The target was an AAA+ ATPase domain-containing protein from the Terrabacteria group.

Target sequence: MAKEVENKTIYLVSGPCGVGKSTVSEILTQMVKPGVLIAGDYIMSMFGEDSEPPWEERLQLTWKNILALTRNFIQHDFNVVIDFVVEDELEWFCNEVSDLDVSIKFIVLVANKETLVERLVKRGETDLIDRSLFLLNQMEVSATHQKFMYDTTTTQPKDIAAEIVANSRFYLSNSGIAD

Starting minibinder sequence: SEAERERLEREFEELRQIMKALAAQFKDVKEQGDSPENRAKIRAILAQIEPVAFAMKAVLAQLKKLDQ

Modelled complex:
């Protein structure tokens, strides 16, 4: 009987603020057993009062810590779900795990502008509207991110997570970025 | 310069207050329910929100240059 090698998968779940990344990521983590969730916002919030470095340094440290956790969990045979906005970090992240025998799925959750604004307003997060709309535009004009976009406007989080698991189009190895 | 930074920070705060007002208008219209009139109001509010968001990002980019 031929033994099938089962690679662990890293799921990078990106998208603008207010799109529902955390809800989808929580469900996805439960579907990809054994799985762990790395919530980037939690890691970005670890700094004590008066200890926050400038934004760019804080972002870089957050990604370095996400990478370190990801590598450790993969090496202990967990699938890893990363809930965090990906801007320019995709190529760097892929290179940093290229020595591991892993598959990477990249998912860019999007919704229309009205939906994003409505979700942020309902959560009392109006200070995020400008960044959310900027990120949406950036992702929509990026050839790299466009390939991995998934419109969440009318789709329930459970169905989104199921599609992420089932659909091979999210594999970076099929795009040339991981190369 | 410090004067340029203070001007940009004041401009950002002015834009932030405009966005806050637009978001409040958006919320109020959404709470009134769905109708052709209210959908038109939402479209008009979104048309105002978008350029404010990009203006805010442009001011942040200028502030970032001063920190370099």
């Amino acid at each position: 009987m031929a033994k099938e090698v089962e690679n662990k998968t890293i799921y990078l779940v990106s998208g603008p603020c207010g799109v529902g990344k955390s809800t989808v990521s929580e469900i996805l983590t439960q579907m990809v057993k054994p799985g762990v969730l790395i919530a980037g916002d939690y890691i970005m919030s670890m700094f004590g009062e008066d200890s926050e470095p400038p934004w760019e340094e804080r972002l870089q440290l957050t990604w370095k810590n996400i990478l370190a956790l990801t590598r450790n969990f993969i090496q202990h045979d967990f699938n890893v779900v990363i809930d965090f906005v990906v801007e320019d970090e995709l190529e760097w992240f892929c290179n940093e795990v290229s020595d591991l025998d892993v598959s990477i799925k990249f998912i860019v959750l999007v919704a229309n502008k009205e939906t994003l604004v409505e979700r942020l307003v309902k959560r009392g997060e109006t200070d995020l509207i400008d960044r959310s709309l900027f990120l949406l535009n950036q992702m929509e004009v990026s050839a790299t991110h466009q390939k991995f976009m998934y419109d969440t406007t009318t789709t329930q989080p459970k169905d989104i997570a199921a599609e992420i698991v089932a659909n091979s189009r999210f594999y970076l190895s099929n795009s040339g970025i991981a190369d | 310069s410090e004067a340029e930074r203070e001007r940009l920070e004041r401009e950002f705060e002015e834009l932030r207050q405009i966005m806050k007002a637009l978001a409040a208008q958006f919320k109020d219209v959404k709470e009134q329910g769905d109708s052709p009139e209210n959908r038109a109001k939402i479209r008009a509010i979104l048309a105002q929100i978008e350029p404010v968001a990009f203006a805010m990002k442009a001011v942040l980019a200028q502030l970032k240059k001063l920190d370099q």

All structures and outcomes were computed, with each effect judged from a predicted interface and nothing measured in the laboratory.

The binder substitution L46Y was computed to be strongly unfavorable. In the parent, here the starting design, L46 on helix 2 rested against target E114 and V117, whereas the mutant could not be placed reliably on the target. The tyrosine ring was probably too large for a space that accommodated leucine.

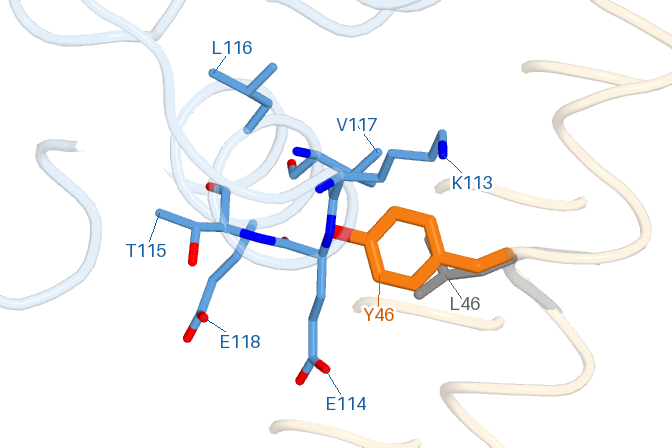
L46Y overlaid on the parent's pose, with the old side chain in gray, the new one in orange, and target K113, E114, T115, L116, V117 and E118 in blue. Here and below, any dashes link polar atoms that lie close in one sampled model; the discussion ignores those that don't recur across predictions.

The double mutant L46H/K57T ranked far lower than the parent. It replaced both the leucine and a helix 2 lysine that lay against target F134, and no dependable binding mode emerged. A polar histidine ring may have been a poor partner for target V117, although the two effects could not be separated.

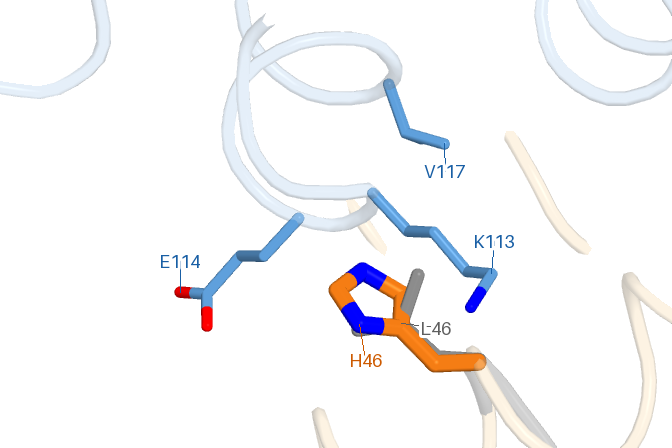
L46H superimposed on the parent's pose, beside target K113, E114 and V117.

Combining E50V with K57E on helix 2 was predicted to impair binding severely. Binder E50 had formed a salt bridge with target K113, while K57 had touched target F134 close to the like-charged R131. Reversing the charge at 57 might have relieved that repulsion, but the mutant's placement was too uncertain to show what either substitution did.

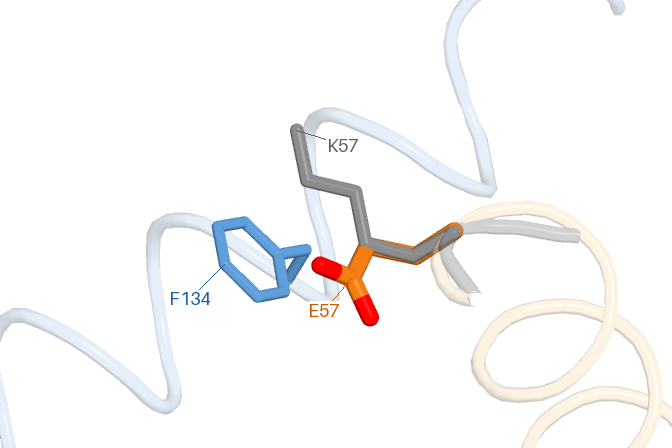
K57E and target F134, with the mutant set onto the parent's pose.

The E50A/Q68S mutant underperformed in silico by a wide margin. Alanine could not pair with target K113, and no reliable complex was obtained. Because Q68, at the binder's C-terminus, had made no consistent contact, position 50 was the likelier cause, though it was not tested alone.

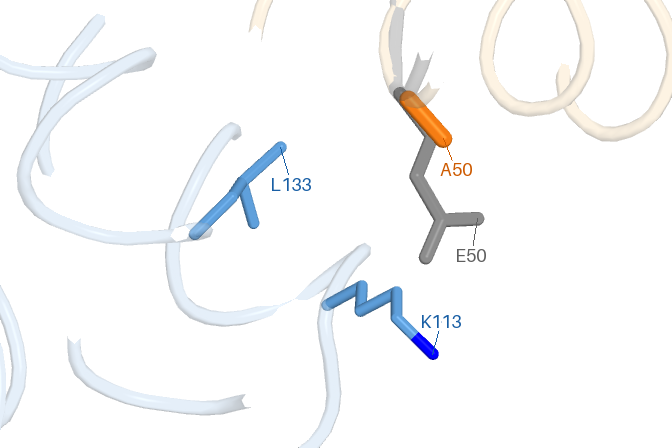
E50A overlaid on the parent's pose, near target K113 and L133.

On helix 1, F26D was expected to reduce affinity greatly. The parent's phenylalanine lay across target E114, V117 and E118, and the mutant had no well-defined position on the target. Aspartate presumably removed a broad nonpolar contact while bringing negative charge toward two glutamates.

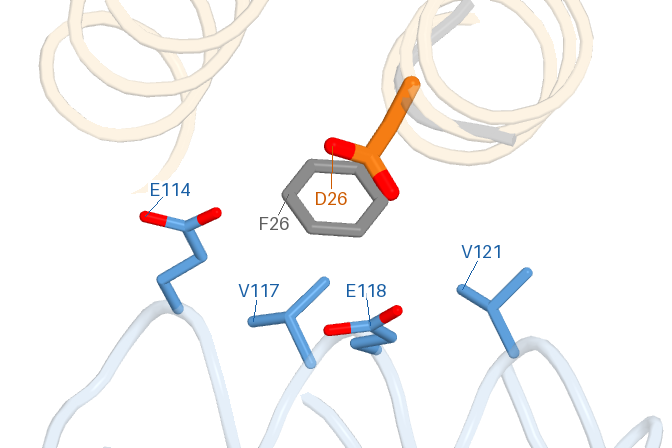
F26D superimposed on the parent's pose, with target E114, V117, E118 and V121.

The helix 2 substitution R43E ranked higher, and this mutant became the parent. Neither arginine nor glutamate made a steady contact with the target, so direct interactions did not explain the gain. An effect on the binder's own helix or charge distribution was possible.

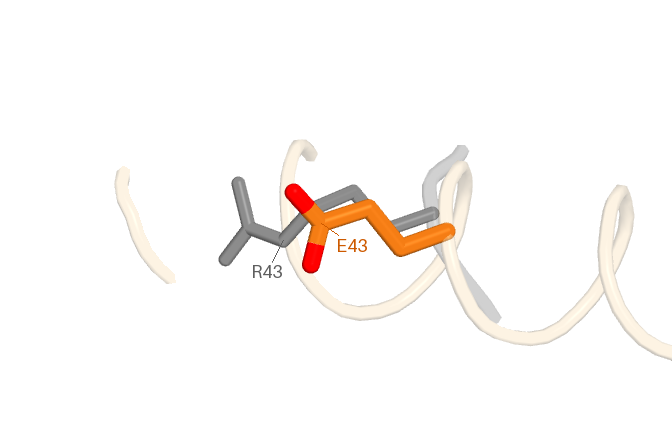
R43E, with no target residue near enough to be drawn.

On the R43E background, E50T with K57E was computed to be highly unfavorable. The binder adopted a different pose, in which E57 left target F134, lay against K113 and L133, and took over the salt bridge to K113 formerly made by E50. T50 only grazed target E114 and V117. Moving the negative charge along the helix may have drawn the binder into a poorer alignment.

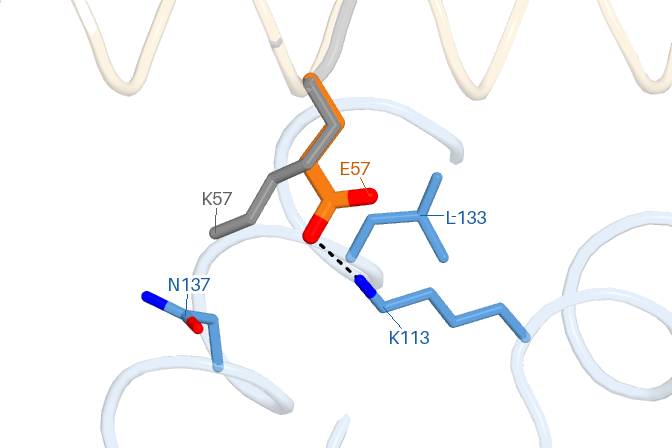
K57E with target K113, L133 and N137, the parent binder being overlaid on the new pose.

The K30R substitution on helix 1 was predicted to impair binding substantially. Lysine had both packed against and formed salt bridges with target E114 and E118; arginine kept the salt bridges but lost the packing on E118. This suggested that positive charge alone was insufficient, and that the fit of the slimmer lysine also mattered.

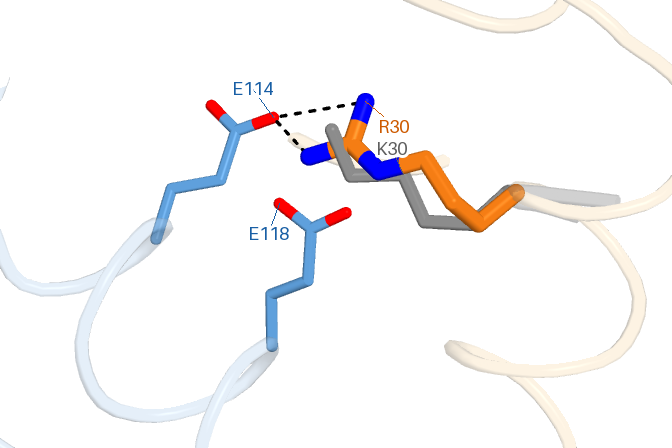
K30R beside target E114 and E118.

K64G, near the end of helix 2, ranked about level with the parent and was not retained. K64 had paired with target E56 in the starting design but leaned on W55 in the current parent, and glycine made no lasting contact. The lysine's packing therefore appeared to contribute little.

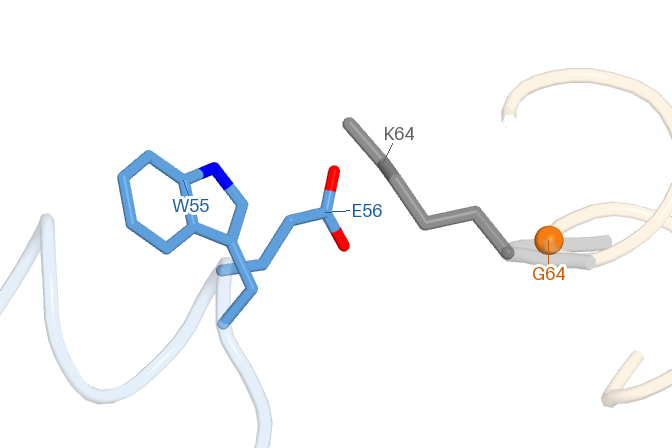
K64G near target W55 and E56.

The E50T/K64R mutant outperformed the parent in silico, and both substitutions were carried forward with R43E. T50 gave up the salt bridge to target K113 and only brushed K113 and L133, while R64 maintained the contact with W55. Threonine may have suited its site, or arginine's flat guanidinium group the tryptophan ring, but neither could be credited alone. The K113 salt bridge was evidently dispensable here, which pointed toward K57E as the liability in the earlier E50T/K57E pair.

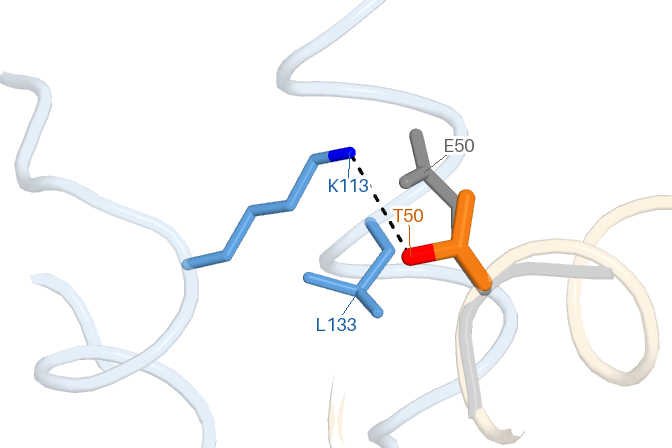
E50T with target K113 and L133.

F26I ranked far below the new parent. The aromatic ring had covered target E114, V117 and E118, and with isoleucine no trustworthy arrangement of the two chains was found. Since both a charged and a branched nonpolar replacement fared badly, the site seemed to depend on the reach and flat shape of phenylalanine.

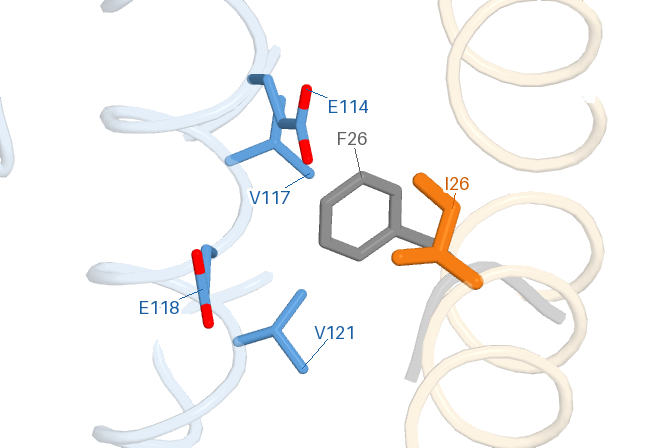
F26I set onto the parent's pose, among target E114, V117, E118 and V121.

L60K on helix 2 was computed to be roughly neutral and was not kept. Leucine had made no persistent contact, whereas lysine reached target D130 to form a salt bridge. An exposed ion pair often does little more than repay the cost of shedding water, which may have been the case here.

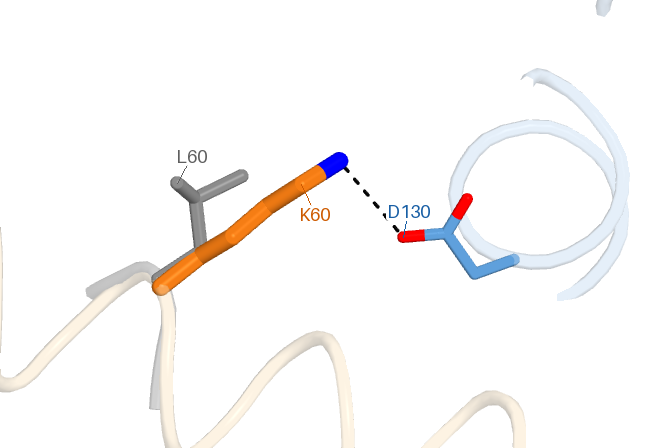
L60K next to target D130.

The single substitution K57Q was expected to enhance affinity and was incorporated into the parent. Where lysine had packed only on target F134, glutamine lay against D130, R131 and F134 and formed a hydrogen bond to D130. Elsewhere, binder K30 regained packing on target E114, and binder R64 came close to the like-charged target R131. A neutral amide plausibly suited a patch bearing both charges better than lysine or glutamate did, while reaching farther than threonine.

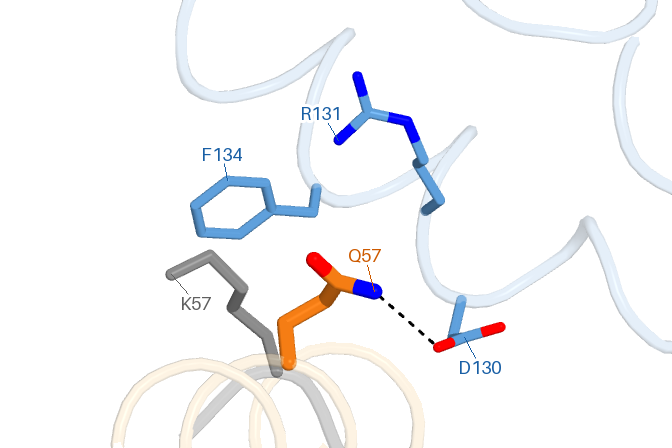
K57Q with target D130, R131 and F134.

Together, L46V and A53R on helix 2 were predicted to impair binding sharply. In the parent, L46 met target E114 and V117, and A53 sat against D130 and L133; the mutant could not be positioned with any certainty. Arginine may have crowded the space occupied by a methyl group, and valine may have fallen short of its partners, but their contributions were unresolved.

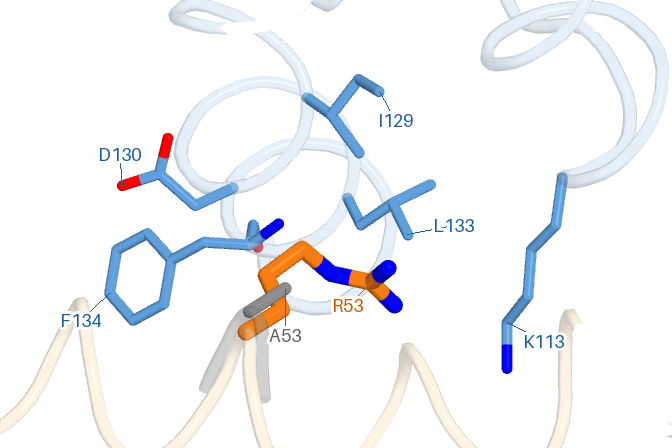
A53R overlaid on the parent's pose, with target K113, I129, D130, L133 and F134.

R16N on helix 1 left predicted binding essentially unchanged, and arginine was retained. Its salt bridge with target D127 gave way to a glancing contact from the shorter, neutral asparagine, suggesting that this ion pair added little.

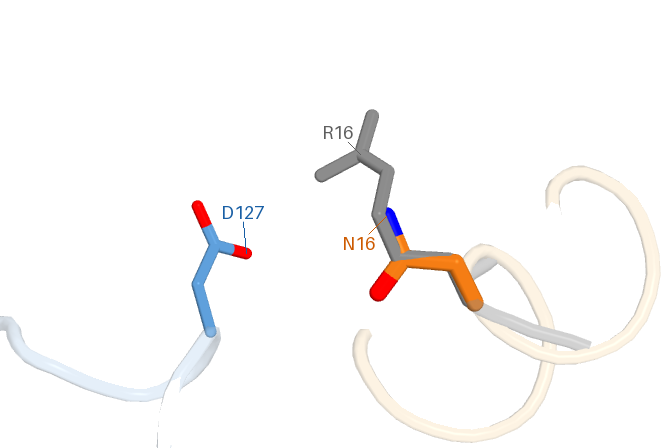
R16N beside target D127.

The Q68N mutant performed on a par with the parent in silico and was not adopted. The terminal glutamine had only skimmed target E56, and asparagine made no regular contact, consistent with a position at the fringe of the interface.

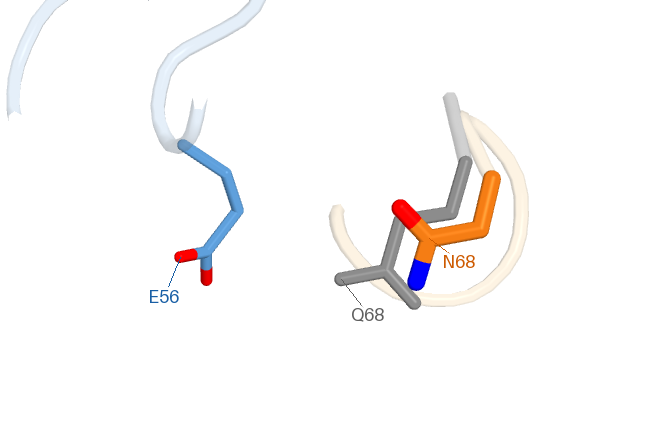
Q68N near target E56.

The best design overall carried R43E, E50T, K57Q and K64R. It ranked far higher than the starting design, and its interface was predicted with confidence.

Final sequence: SEAERERLEREFEELRQIMKALAAQFKDVKEQGDSPENRAKIEAILAQITPVAFAMQAVLAQLRKLDQ

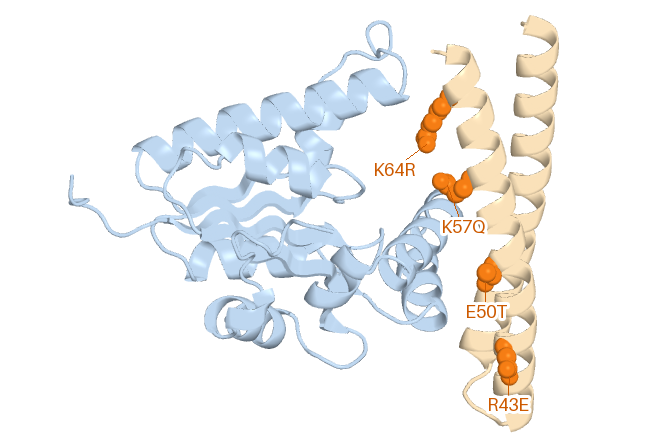
The whole final complex, with the target in pale blue, the binder in pale orange, and the side chains that differ from the start as orange spheres.

Taken together, the predictions favored a binder whose two helices fitted closely against the target's helical surface from K113 to N137. At the patch formed by target E114, V117 and E118, they preferred an aromatic phenylalanine at binder position 26, leucine at 46, and lysine rather than arginine at 30. Around target D130, R131, L133 and F134, they favored a neutral, hydrogen-bonding glutamine at 57 and probably a small residue at 53. Binder M19, A23, K27, I42, F54 and M56 supplied further packing but were never varied. Glutamate was preferred at 43 despite making no steady contact, and threonine at 50 with arginine at 64 was favored as a pair.

The predictions argued against removing the ring at 26 or introducing one at 46 and, less certainly because the evidence came from double mutants, against bulk at 53, negative charge at 57, and alanine or valine at 50. Salt bridges alone were a poor guide, since adding one at 60 or removing one at 16 made little difference. Side-chain shape and close packing appeared to matter more for predicted affinity.